The target is an amino acid-binding protein from Desulfobacterales, or possibly one domain of it: MKKVVITIIGPDRPGIIASVSETLFQLECNIENISQTLLQSAFAGIYVVSVPESMDSDELQQAIHSNLSDQHLLVVVMPHHAETRDFNKSPVESFIVTTSGPDQKGLVSKISRVIADHNANITNLAAVFKGGDDPDRNIMVYEIDVPVTTDIGRLSENLKNKASENGLELTLQHKNIFDAVNRI

The starting binder is a 68-residue minibinder: SNWFDKLSPRNQIKLSAYLPVLEELIRQAKDPEDKREIRRLKRRLERAYRDHDQLEIQEIILEMVDFI

The two are predicted to dock like this:
Amino acid sequence: MKKVVITIIGPDRPGIIASVSETLFQLECNIENISQTLLQSAFAGIYVVSVPESMDSDELQQAIHSNLSDQHLLVVVMPHHAETRDFNKSPVESFIVTTSGPDQKGLVSKISRVIADHNANITNLAAVFKGGDDPDRNIMVYEIDVPVTTDIGRLSENLKNKASENGLELTLQHKNIFDAVNRI
Amino acid sequence: SNWFDKLSPRNQIKLSAYLPVLEELIRQAKDPEDKREIRRLKRRLERAYRDHDQLEIQEIILEMVDFI
Repeated sequence: MKKVVITIIGPDRPGIIASVSETLFQLECNIENISQTLLQSAFAGIYVVSVPESMDSDELQQAIHSNLSDQHLLVVVMPHHAETRDFNKSPVESFIVTTSGPDQKGLVSKISRVIADHNANITNLAAVFKGGDDPDRNIMVYEIDVPVTTDIGRLSENLKNKASENGLELTLQHKNIFDAVNRI
Repeated sequence: SNWFDKLSPRNQIKLSAYLPVLEELIRQAKDPEDKREIRRLKRRLERAYRDHDQLEIQEIILEMVDFI
């Protein structure tokens, strides 16, 4: 098996993930990792996928695009380079960071900087708006991968301090606990 | 680029995944102004990853969809 990176981007609609997963399953491929950005009207998905050694990237790209049957979605398949392989072996734990409070310019980049300074990665980011008319009720949800060597207590403290400086409340939960409590 | 190698592994993969999409959009664009705009998006995206600006990254993705 070899690895490829599949990128799908375009207007969001129901069934994109289901179609991609079905096509990959039929072609004897395994999804190793998913990174999705769900924006109001847009879908952007990045998939690290194990494929048969004989798999041609252009043929895979065409198969995925054909099964999607959507000219407004762009599918790009590229080789997974050896230089990036070592990163897949680093042990991480997944956490959910939730912020609540007033919407402010630059806030996500301030939170993201703290996360990056602790060698953690944001794997998903979603804006969850409650009520629409109340700017004090903006909710942001970050999914992050944190190296097991990172001091999670220090990360949590620095995140909470940064959020508090900007009038926000912040929680950090292990993803397994978050999924058990907040199942969708 | 030295800054790319300092990105987290996951952000290296993400940026490496988005850049070919932008190149494909440039190739498909027929209007020279659209090609220039998409090239500007590419530079903005690289800068946004370098600076860990997640909101700018999301904004650029939304702008990319407008060219699809």

The site spans strands, loops and a helix of the target. Binder helix 1 lies across target strand residues T7, I46, L74, V76 and M78, while helix 3 covers target I9, L39 and L125. Between binder helices 2 and 3, D51 and H52 meet the target helix bearing R113 and A116. All structures and outcomes here are computed predictions, and none has been tested experimentally. Each design is made from, and compared with, the best so far, called the parent sequence, and all mutations are in the binder.

The N11F/L55M design is predicted to be a worse binder than the parent sequence. N11 in helix 1 only grazes target N121 and I122, while L55 in helix 3 rests against target V108. The variant cannot be placed reliably on the target, so contacts do not explain the loss, and either mutation could be responsible.

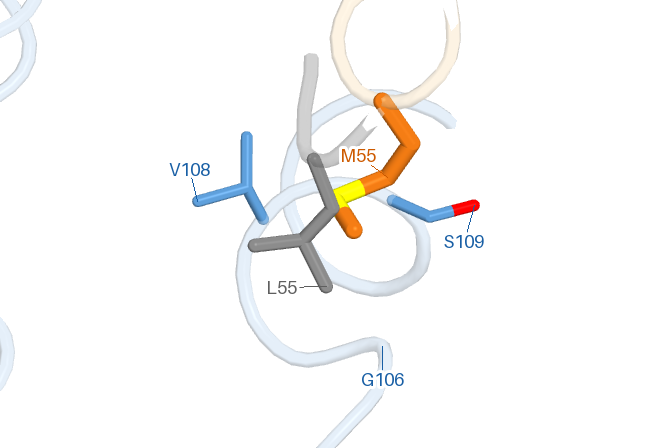
L55M is shown near target G106, V108 and S109, with the old side chain gray, the new one orange and target residues blue. Only one of the repeated predictions is pictured each time, with dashes for its possible hydrogen bonds; a bond that most other predictions lack is treated as absent in the text.

With S8I/K14E, the target is expected to be held more weakly. Loop residue S8 makes little contact with target N121, but K14 in helix 1 hydrogen-bonds to target S35 and lies against I46. Glutamate reverses the charge and cannot donate that bond, a plausible cost, although the new pose is uncertain and S8I may contribute.

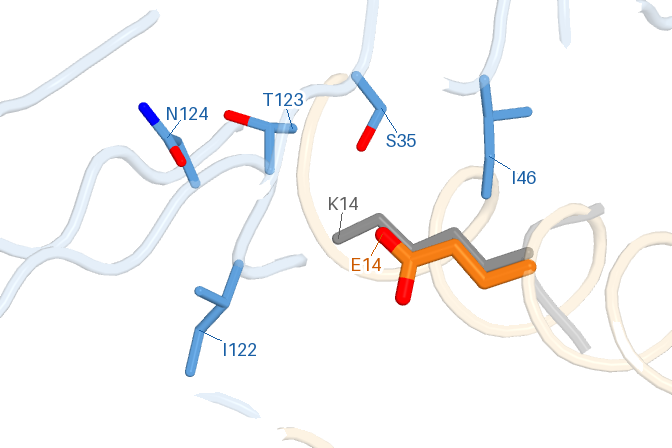
K14E is laid onto the parent's pose beside target S35, I46, I122, T123 and N124.

Y18Q/Q54M is predicted to be strongly affinity-lowering. Y18 in helix 1 covers target T7, A44 and I46, and Q54 in helix 3 touches target I122. No dependable pose emerges for the variant. Removing an aromatic ring from this largely nonpolar patch may hurt, but the effect cannot be separated from that of Q54M.

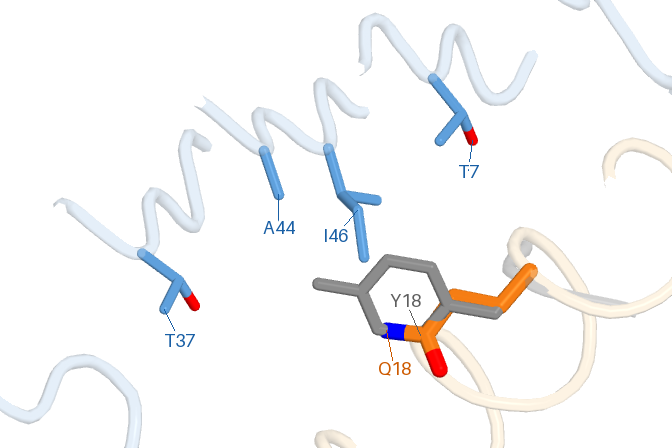
Y18Q is laid onto the parent's pose among target T7, T37, A44 and I46.

Y18H/L62Y gives a binder modelled as far looser than the parent sequence, again without a trustworthy pose. Histidine offers the same patch a smaller, more polar ring, while tyrosine adds bulk where L62 in helix 3 meets target L39. Both designs lacking Y18 fare very poorly, which suggests that it matters, though neither changes it alone.

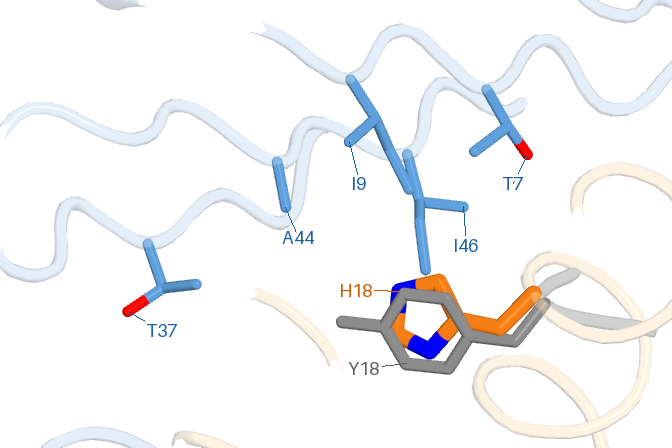
Y18H is shown with target T7, I9, T37, A44 and I46.

The R10E/S16E design is predicted to be a far better binder and becomes the parent sequence. Both positions lie in helix 1. R10 had touched target T123 and formed a salt bridge with D145, whereas E10 only brushes target S35 and N121. Position 16 trades a glancing contact with target M78 for a salt bridge to R85, and binder Q12 and I13 also settle against that arginine. Engaging this positively charged loop residue may outweigh the lost bridge, but neither mutation can be credited alone.

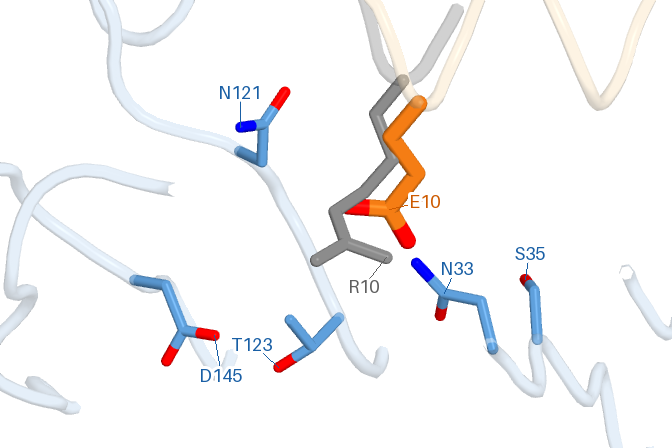
R10E appears beside target N33, S35, N121, T123 and D145.

Should D51Y be adopted, the target is expected to be held about as tightly, so the parent sequence stays. D51, at the end of helix 2, has a backbone hydrogen bond with target R113, while Y51 scarcely reaches that residue. Apparently this particular bond is dispensable, and the ring finds little to grip.

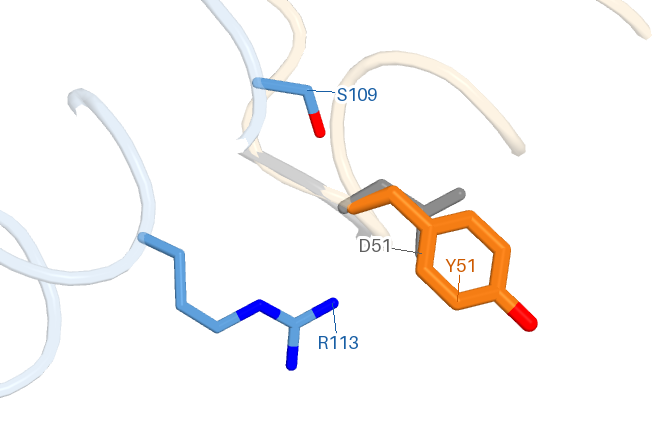
D51Y is shown with target S109 and R113.

H52Y/L62K is predicted to be affinity-enhancing, and both mutations are carried forward. Loop residue H52 lies against target R113 and A116, and the larger tyrosine extends that coverage along the helix to S109 and S112. K62 retains the contact with target L39, as the hydrocarbon stem of lysine allows. The broader ring contact is a plausible source of the gain, though it is not isolated, and the gain comes even as binder Q12 and E16 lose their contacts with target R85.

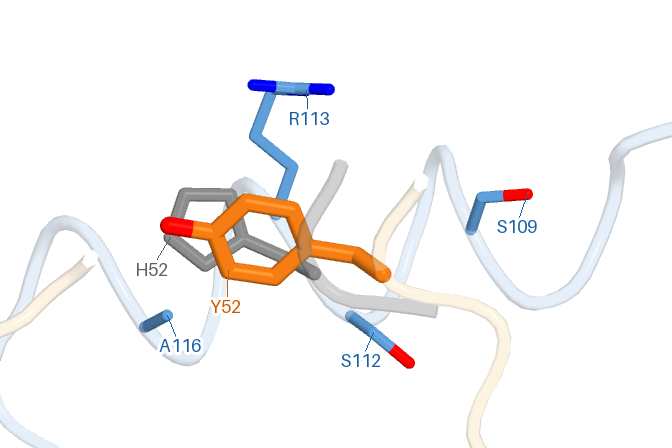
H52Y is shown against target S109, S112, R113 and A116.

D51H/I61W yields a binder computed to be far looser than the parent sequence. The backbone hydrogen bond at position 51, now with target S109, survives. In helix 3, W61 keeps isoleucine's contact with target L39 and adds A44. Helix 1 gains contacts too, but binder Y52, K62 and V65 lose target S109, L39 and I9, respectively. The bulky tryptophan may unseat its neighbors, although D51H could share the blame.

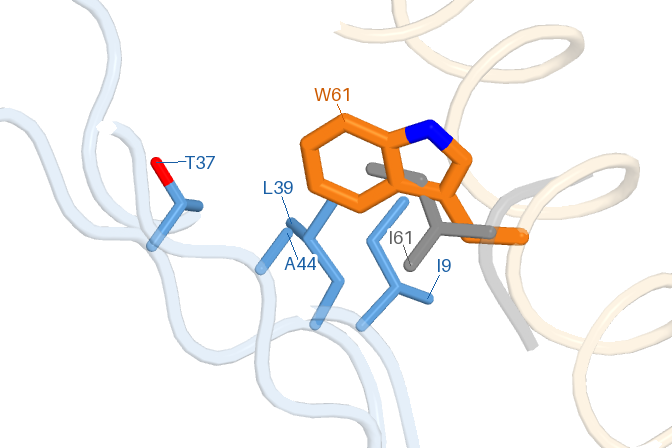
I61W is shown among target I9, T37, L39 and A44.

The Y52W/D53E design is predicted to bind less well than the parent sequence. Tryptophan keeps target R113 and A116 but gives up S109 and S112. Next door in the loop, E53 makes fuller contact with target S109 than D53 did, and binder E16 regains its salt bridge to target R85. These additions do not compensate, perhaps because tyrosine's shape fits the target helix better.

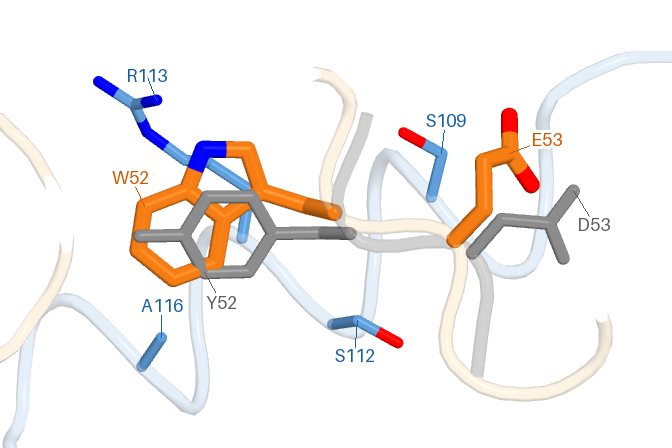
Y52W and D53E appear with target S109, S112, R113 and A116.

With Q58I alone, the predicted hold on the target weakens. Isoleucine in this helix 3 position keeps the contact with target L39 and adds L125. Binder I61 also reaches target I9, while K62 loses L39. The contacts do not clearly explain the result, though a stiff, branched side chain may fit less easily than flexible glutamine.

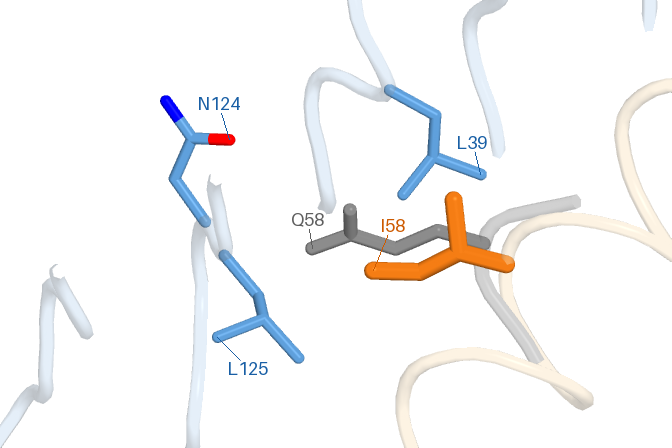
Q58I is shown beside target L39, N124 and L125.

L55Q/Q58K is modelled as affinity-lowering. In the parent sequence, L55 nestles among target V108, L125 and M140, whereas polar Q55 finds no lasting contact. K58 still touches target L39. Helix 1 gains contacts with target S35 and R85, and binder Y52 loses S109. Vacating the hydrophobic patch is a likely cost, consistent with the earlier design containing L55M, although both carry another mutation.

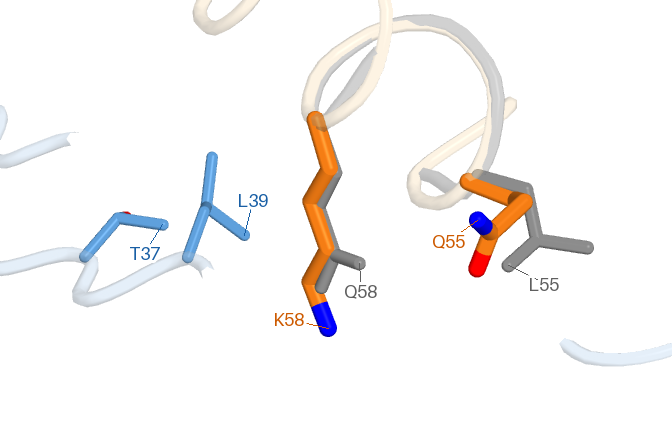
Q58K and L55Q are shown with target T37 and L39, with the old binder laid onto the new pose.

K14R/V21L makes a binder expected to be looser than the parent sequence. Both mutations enlarge helix 1 side chains. R14 stays against target I46 and hydrogen-bonds to S35, where K14 in this parent bonds to N121. L21 adds target I9 and L74 to valine's T7 and V76, and binder Q12 and E16 recover target R85. The loss is not evident from these contacts, a reminder that touching more need not mean fitting better.

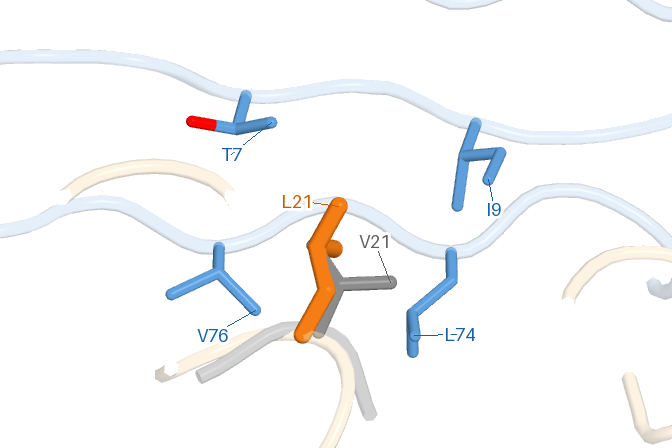
V21L is shown among target T7, I9, L74 and V76.

The A17E/D53N design is predicted to be a far worse binder than the parent sequence. A17 in helix 1 sits against target I46 and has a backbone hydrogen bond with T7, while loop residue D53 only skims target S109. The variant has no reliable pose. A long, charged side chain probably fits poorly where the helix approaches the strands so closely, but D53N cannot be excluded.

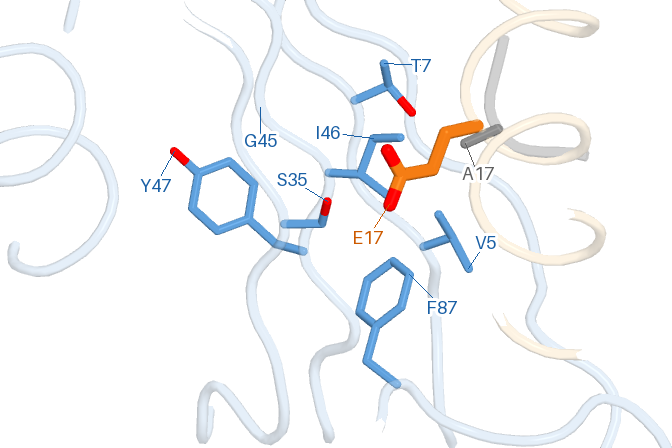
A17E is laid onto the parent's pose near target V5, T7, S35, G45, I46, Y47 and F87.

With P20R, the target is expected to be held more tightly, and the mutation joins the parent sequence. Proline touches target M78, whereas the long arginine lies across both V76 and M78. Other helix 1 contacts shift: I13 reaches target V5, K14 bonds to S35 and E16 meets M78, while A17 and Y18 let go of T7. This mutation alone earns the gain, perhaps through its reach and by removing a proline that strains the helix.

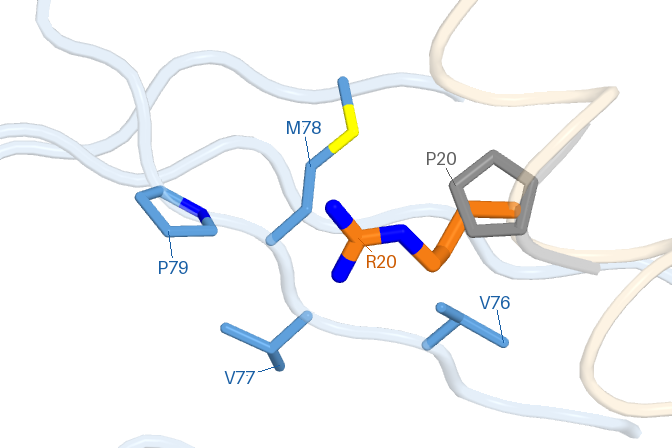
P20R is shown beside target V76, V77, M78 and P79.

E24I/Y52L is predicted to be roughly affinity-preserving and is not carried forward. In helix 1, I24 keeps target V76 but loses L74, and L52 retains only R113 on the target helix. Binder E16 loses target M78, R20 and V21 lose V76, and E10 gains a salt bridge to target K89. That bridge may offset the losses, but in any case tyrosine at 52 appears replaceable in this combination.

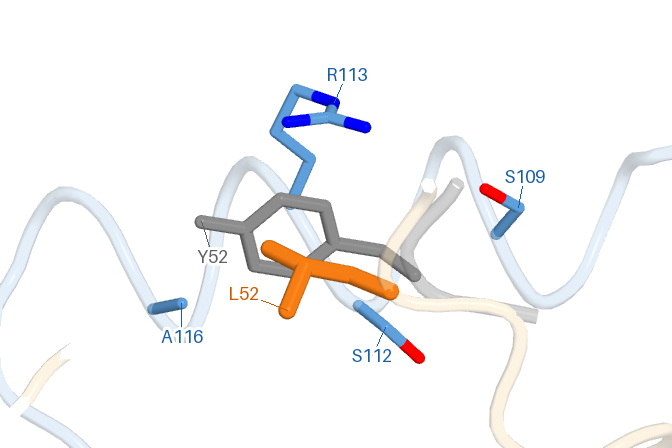
Y52L is shown with target S109, S112, R113 and A116.

The best design overall is R10E/S16E/P20R/H52Y/L62K, which has a confidently modelled interface and is predicted to bind far better than the start: SNWFDKLSPENQIKLEAYLRVLEELIRQAKDPEDKREIRRLKRRLERAYRDYDQLEIQEIIKEMVDFI

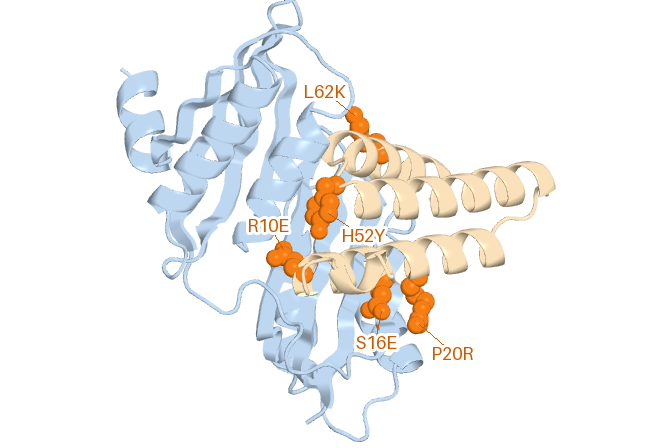
The final complex shows the target in pale blue and the binder in pale orange, with side chains that differ from the start as orange spheres.

Against this target, the predictions favor a helix 1 that fits closely over the strands, with small A17 and aromatic Y18 on target I46, K14 near S35, compact V21, and a long arginine at 20 across target V76 and M78. They also favor glutamates at 10 and 16 taken together, although the salt bridge to target R85 does not persist. Tyrosine at 52 covers the target helix most broadly of the residues tried. In helix 3, they favor leucine at 55 for the hydrophobic patch and Q58 and I61 against target L39, with lysine accepted at 62. Nonpolar L25, M64, V65 and I68 cover the region around target I9 and L74 but remain untested.

The predictions disfavor acidic residues at 14 and 17, replacing Y18 or L55, isoleucine or lysine at 58, leucine at 21, and tryptophan at 52 or 61. Most of these preferences are inferred from paired mutations, so the firmest are arginine over proline at 20 and glutamine over isoleucine at 58.